The target is snaclec A12 from Macrovipera lebetinus.

Target sequence: DQDCLPGWSFYEGHCYKVFNVKKTWEDAEKFCQKQSNGKHLATIEWLGKANFVAELVTLMKLETHVWIGLRVEDKRQQCSSHWTDGSAVSYENVVHNTKCFGLDQKTGYRTWVALRCELAYHFICMSRVPRGA

Starting minibinder: QAAPQHAPLLSKSELRREIARFLDDPGVEVRIRRVGDRVELRVRGARRPVEAQAQASPEDGEVAVTVRDARGRSRVFVVDLNRN

All structures and binding outcomes here are computed predictions, with no experiment behind them.

Assessed A3D/L9I; the mutant is predicted to fall far short of its parent, the starting design. Binder loop residue L9 lies against target V72 and D74 and forms a backbone hydrogen bond with E73, while binder A3 only grazes target H40 and T43. The mutant has no reliable pose, so the added charge and the altered branching both remain suspects.

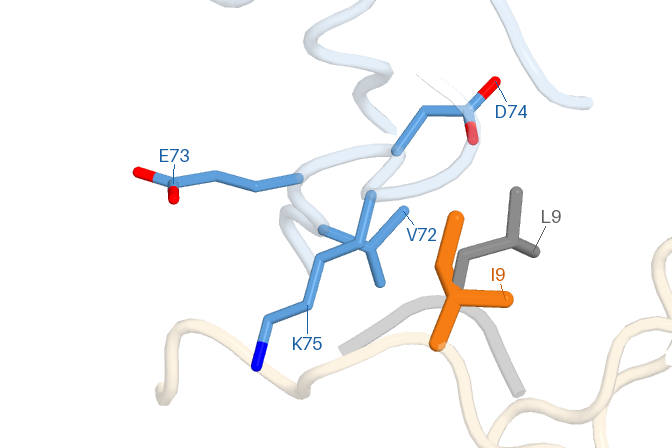
L9I near target V72, E73, D74 and K75, with the old side chain gray, the new one orange and target residues blue. Dashes in these pictures mark polar contacts in a single prediction; the discussion ignores those that don't recur across predictions.

Against the parent, S57H/R83A is predicted to make a poorer binder. Binder loop residue S57 hydrogen-bonds to target D104, T111 and the W112 backbone; histidine keeps only the backbone-to-backbone link to W112, suggesting that a small hydroxyl fits better. Binder R83 also gives up its salt bridge to target D74, so the cost may be shared.

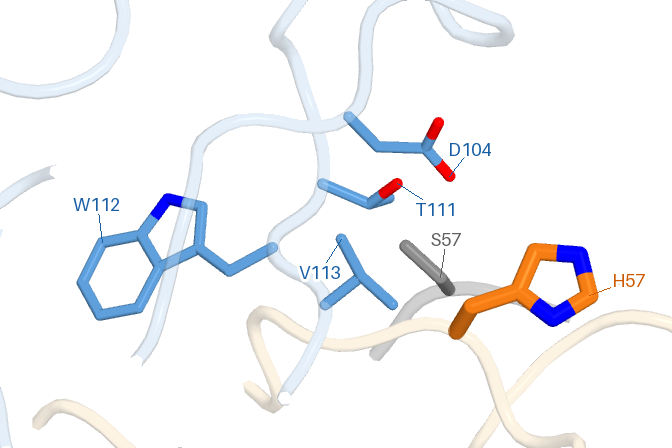
S57H with target D104, T111, W112 and V113.

For the S57L/R68L mutant, the modelled interface binds far worse, and no dependable pose emerges. Leucine cannot supply the side-chain hydrogen bonds of binder S57, and it is shorter than the binder's strand residue R68, which rests on target W46. Either loss could matter.

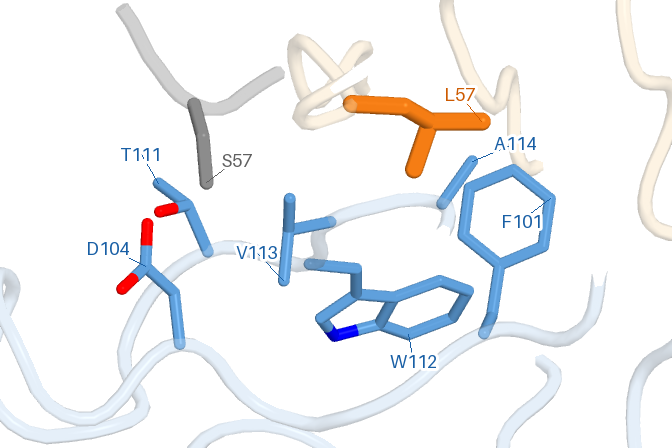
S57L laid onto the earlier design's pose, with target F101, D104 and T111 to A114.

Assessed A7E/R83K; the mutant is predicted to underperform the parent badly. Binder A7 sits in the first strand, pairing through its backbone with target R71 and E73. Glutamate adds bulk and charge there, while lysine preserves the charge that binder R83 offers target D74. The placement is too uncertain to show what gives way.

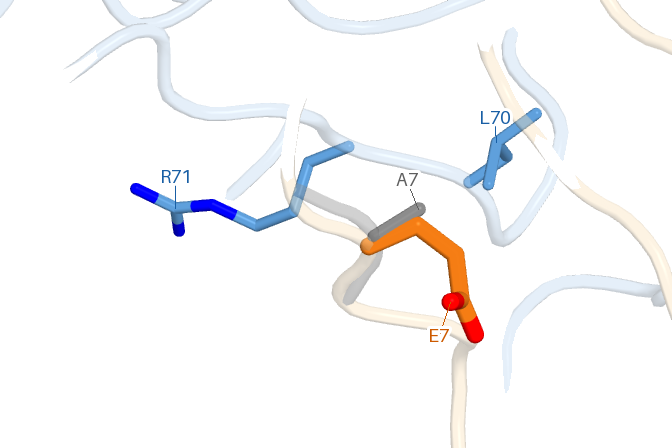
A7E beside target L70 and R71.

Against the parent, Q55K/T66L is predicted to make a better binder. In the binder's loop, K55 keeps glutamine's packing and backbone bond with target W112 and adds a hydrogen bond to the R110 backbone. On a binder strand, L66 retains threonine's contacts with target E45 and W112 and also reaches W46, which binder E51 now touches too. Lysine's reach and leucine's nonpolar surface plausibly both suit this tryptophan-rich patch. This mutant becomes the parent.

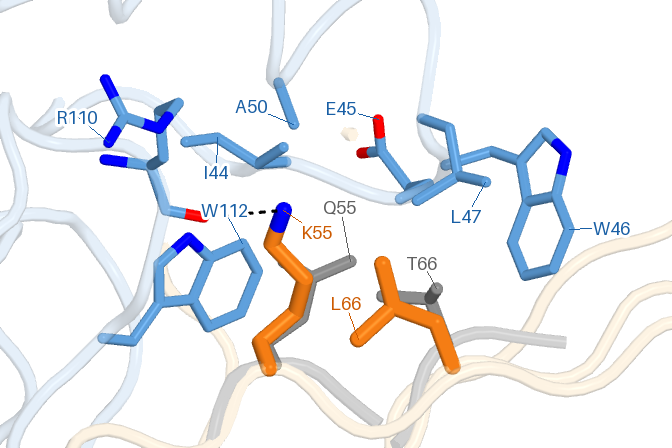
Q55K/T66L among target I44 to L47, A50, R110 and W112.

For the P4H/R68F mutant, predicted binding is far worse. In the parent, binder loop residue P4 nestles against target W25, E29, H40 and G69, and binder R68 lies on target W46. Flat aromatic rings may fit these sites poorly, but without a trustworthy pose that is conjecture.

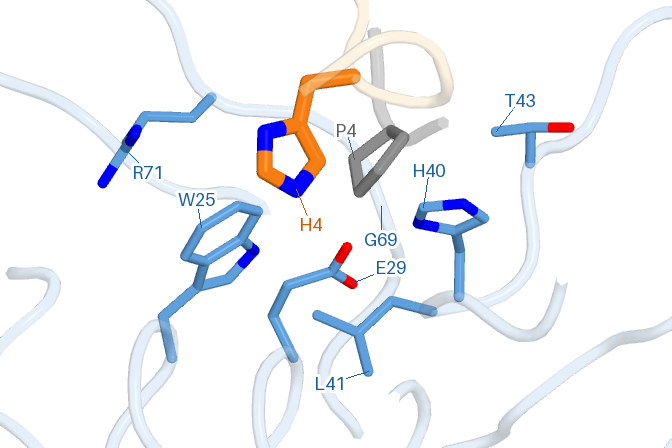
P4H with target W25, E29, H40, L41, T43, G69 and R71.

Assessed P58K/V76L; the mutant is predicted to perform like the parent, which is kept. Binder loop position 58 goes from brushing target T107 to having no lasting contact. The binder's strand residue L76 keeps valine's contact with target L70 and extends to W112, but binder L66 and S74 stop packing against target E45. S74 instead bonds to the E45 backbone and touches W46. Gains and losses appear to cancel.

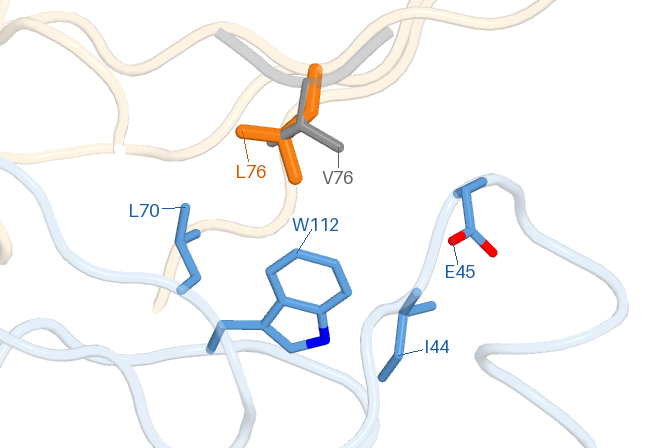
V76L with target I44, E45, L70 and W112.

Against the parent, A56L/D60S is predicted to make a much poorer binder. Binder position 56 only skims target T111 and W112 with either side chain. In the same loop, S60 trades aspartate's packing on target V113 for a hydrogen bond to the A114 backbone. Binder K55 loses its backbone bond to target W112, so a shifted loop may be the cause.

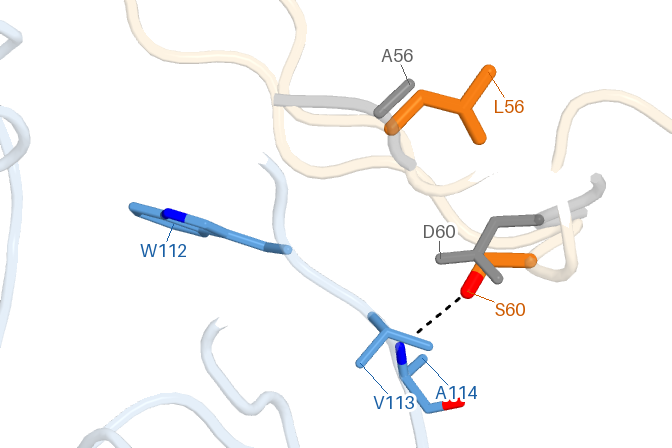
A56L/D60S along target W112, V113 and A114.

For the P8N/K55D mutant, the interface is computed to bind worse. The binder's strand position 8 stays marginal, near target E73. Binder D55 loses lysine's bonds to the target R110 and W112 backbones and its packing on W112. A short carboxylate is probably a poor partner for a backbone carbonyl and an aromatic ring.

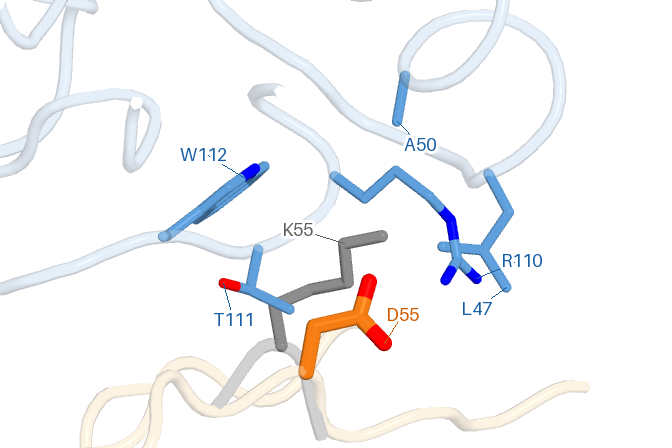
K55D near target L47, A50, R110, T111 and W112.

Assessed D60H/R68L; the mutant is predicted to trail the parent by a wide margin and has no credible pose. The replacements alter the binder residues resting on target V113 and W46, respectively. Every mutant so far that replaces binder R68 has fared badly, hinting that its long side chain matters, though each carries a second change.

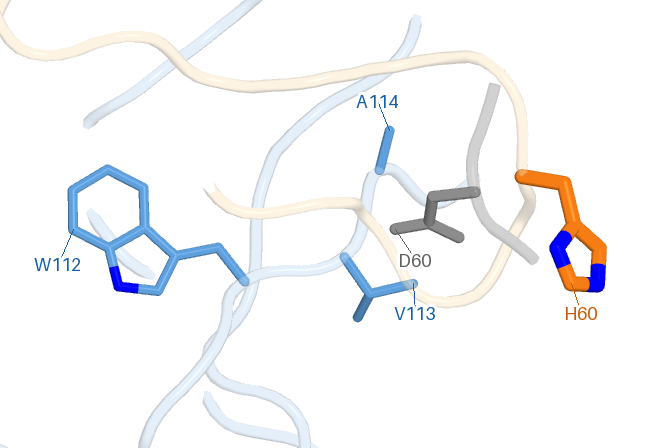
D60H laid onto the earlier design's pose, beside target W112, V113 and A114.

Against the parent, K55Y/L66W is predicted to make a far weaker binder. Binder Y55 holds on to target W112 and reaches A50, but lacks the R110 bond. Binder W66 gains a bond to the target E45 backbone and loses contact with W112. Binder E51, Q53 and S74 also stop packing on target W46, L47 and E45, respectively, as though the large rings pry this patch apart.

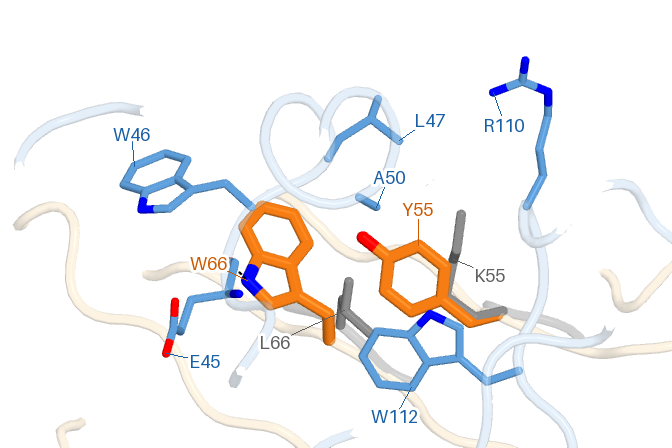
K55Y/L66W with target E45, W46, L47, A50, R110 and W112.

For the L66I/R68A mutant, modelled binding is much worse. Binder I66 still meets target E45 and W112 but, like the original threonine, misses W46. Binder A68 makes no persistent contact. Both strand positions thus let go of target W46, which points to covering that ring as important.

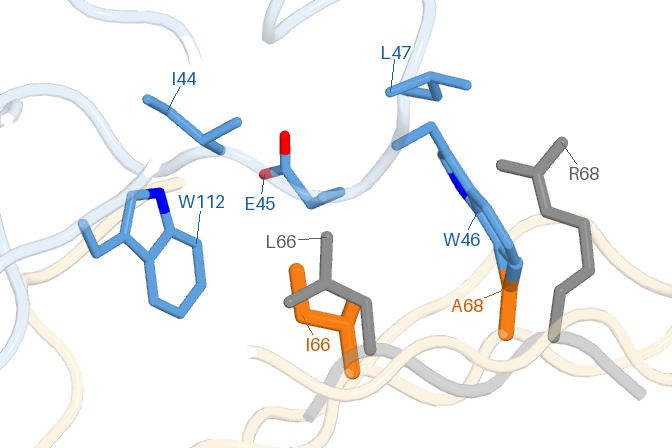
L66I/R68A with target I44 to L47 and W112.

Assessed A2G/A64F; the mutant is predicted to do far worse than the parent. Binder A2, in the N-terminal loop, hydrogen-bonds through its backbone to target H40, and the binder's strand residue A64 sits against target F101 and W112. Phenylalanine may overfill that space and glycine may loosen the terminus, but no reliable pose is available to tell.

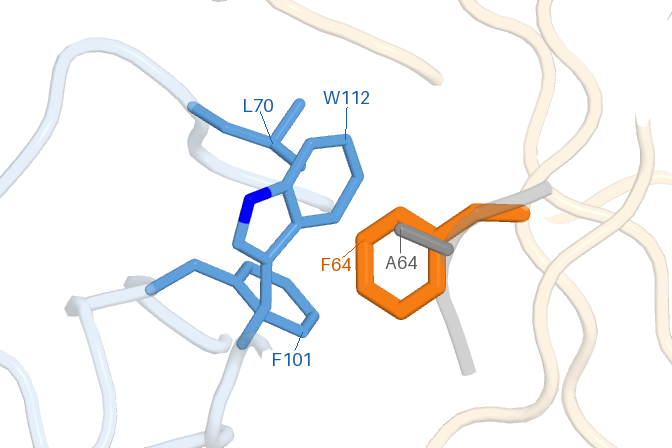
A64F facing target L70, F101 and W112.

Against the parent, L9R/S11Y is predicted to make a much poorer binder. Binder R9 keeps the contacts with target V72 and E73 and turns packing on D74 into a salt bridge, while loop position 11 stays unengaged. Elsewhere, binder K55, D60 and E62 lose their respective backbone bond, packing and salt bridge with target W112, V113 and K99. The new charge pair apparently cannot offset those losses, whose origin is unclear.

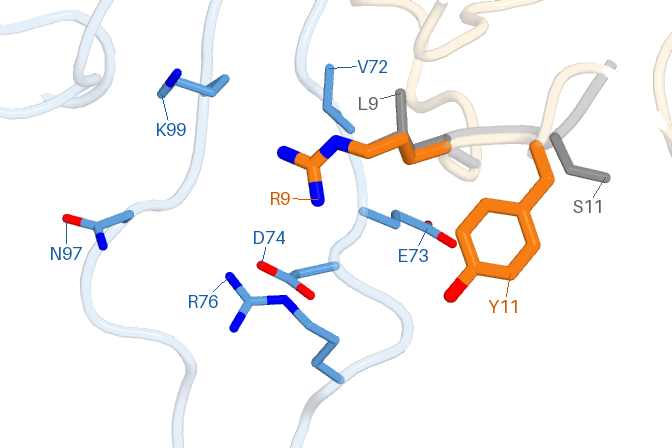
L9R/S11Y near target V72, E73, D74, R76, N97 and K99.

For the A3Q/P4L mutant, predicted binding is essentially unchanged, and the parent stays. Binder Q3 settles against target H40, which alanine only grazed. Binder L4 keeps proline's partners and adds target L41. This site seems to accept another aliphatic side chain, though the extra contact brings no evident benefit.

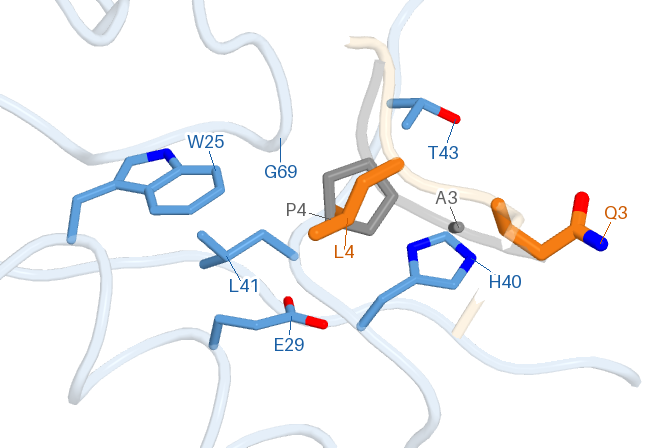
A3Q/P4L with target W25, E29, H40, L41, T43 and G69.

Assessed A7H/V63L; the mutant is predicted to lag far behind the parent, with no convincing pose. Binder V63, on a strand, has only a glancing contact with target F101, whereas binder A7 pairs with target R71 and E73. As with glutamate, a larger side chain may disturb that pairing, although the two replacements cannot be separated.

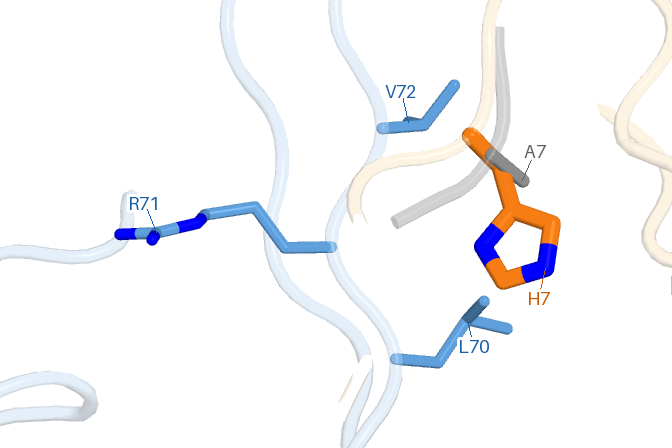
A7H beside target L70, R71 and V72.

Against the parent, A7P/K55A is predicted to make a far poorer binder. Binder P7 touches target L70 and keeps the E73 backbone bond but loses the one to R71, consistent with proline's lack of an amide hydrogen. Binder A55 retains its target W112 contacts but cannot reach R110. Separate parts of the interface each lose a hydrogen bond.

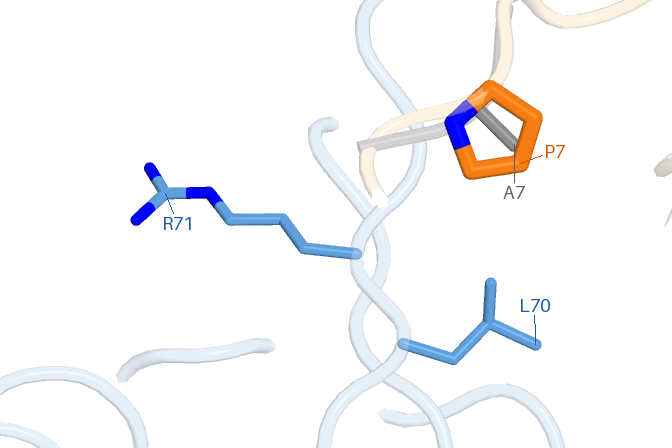
A7P beside target L70 and R71.

For the E51L/E62L mutant, the interface is predicted to bind better. Both are binder strand positions. L51 lies on target W46 as glutamate did, now without a charge against the ring. L62 gives up the salt bridge to target K99 and instead packs against V72, K99 and A114. Burying nonpolar surface probably outweighs that ion pair, though neither replacement is tested alone. This mutant becomes the parent.

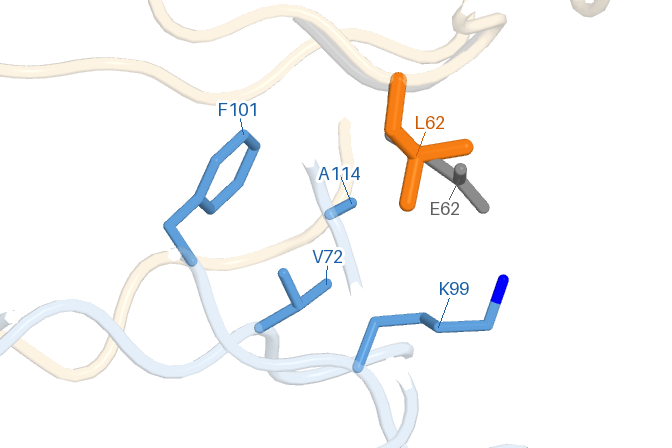
E62L among target V72, K99, F101 and A114.

Assessed K55D/V63M; the mutant is predicted to underperform the parent severely. Binder D55 again loses the target R110 and W112 bonds, and binder M63 drops valine's faint contact with target F101. Binder S57 also loses its bonds to target D104 and T111, and binder L51 leaves target W46. Aspartate seems once more to unseat this loop, though methionine may contribute. The parent is kept.

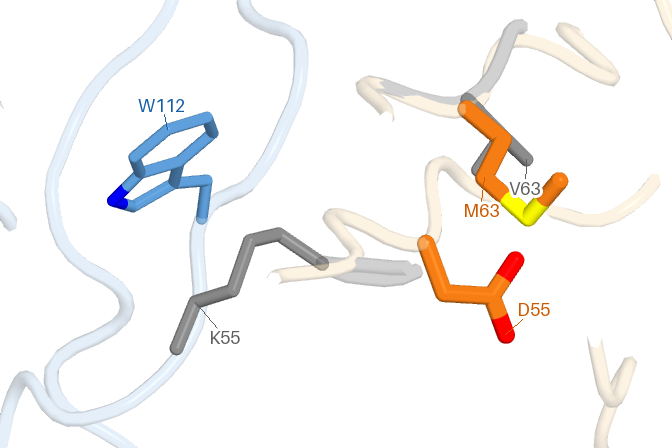
K55D/V63M near target W112, with the old binder laid onto the new pose.

The best design overall carries E51L/Q55K/E62L/T66L. It is predicted to bind far better than the starting design, with a confidently modelled interface.

Final sequence: QAAPQHAPLLSKSELRREIARFLDDPGVEVRIRRVGDRVELRVRGARRPVLAQAKASPEDGLVAVLVRDARGRSRVFVVDLNRN

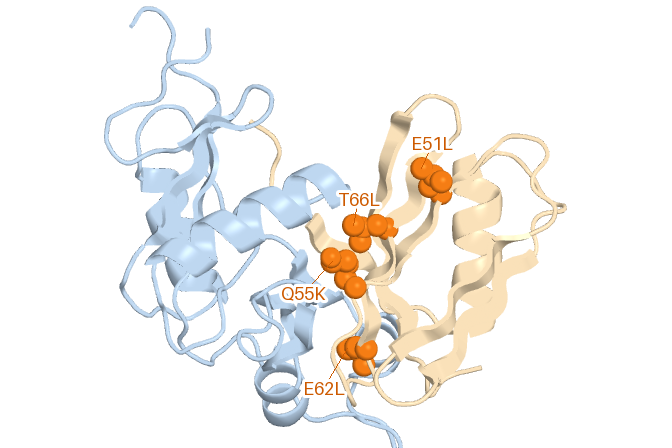
The whole final complex, with the target pale blue, the binder pale orange and side chains that differ from the start as orange spheres.

Because replacements come in pairs, preferences at single positions are inferences. The predictions favor a binder that combines backbone pairing with well-fitted nonpolar packing. Binder Q5, A7 and L9 bond to the backbone of target G69, R71 and E73, with alanine preferred at 7 over glutamate, histidine or proline. Next to that strand, proline or leucine at binder position 4 covers target W25, E29 and H40.

Along target R110 to A114, the predictions favor lysine at binder position 55 to reach the R110 backbone, serine at 57 to bond with target D104 and T111, and the original aspartate at 60 against target V113. For the target's nonpolar surface, they favor leucine at binder positions 51 and 66 on target W46, backed by binder R68, and leucine at 62 against target V72, K99 and A114. A small residue at binder position 64 fits over target F101 and W112, binder V76 and V78 cover target L70, and binder R83 pairs with target D74.

The predictions disfavor aspartate at binder position 55, larger side chains at 57, large rings at 55, 64 or 66, and changes that uncover target W46. A new hydrogen bond or salt bridge is not expected to help if it comes at the cost of existing backbone pairing or packing.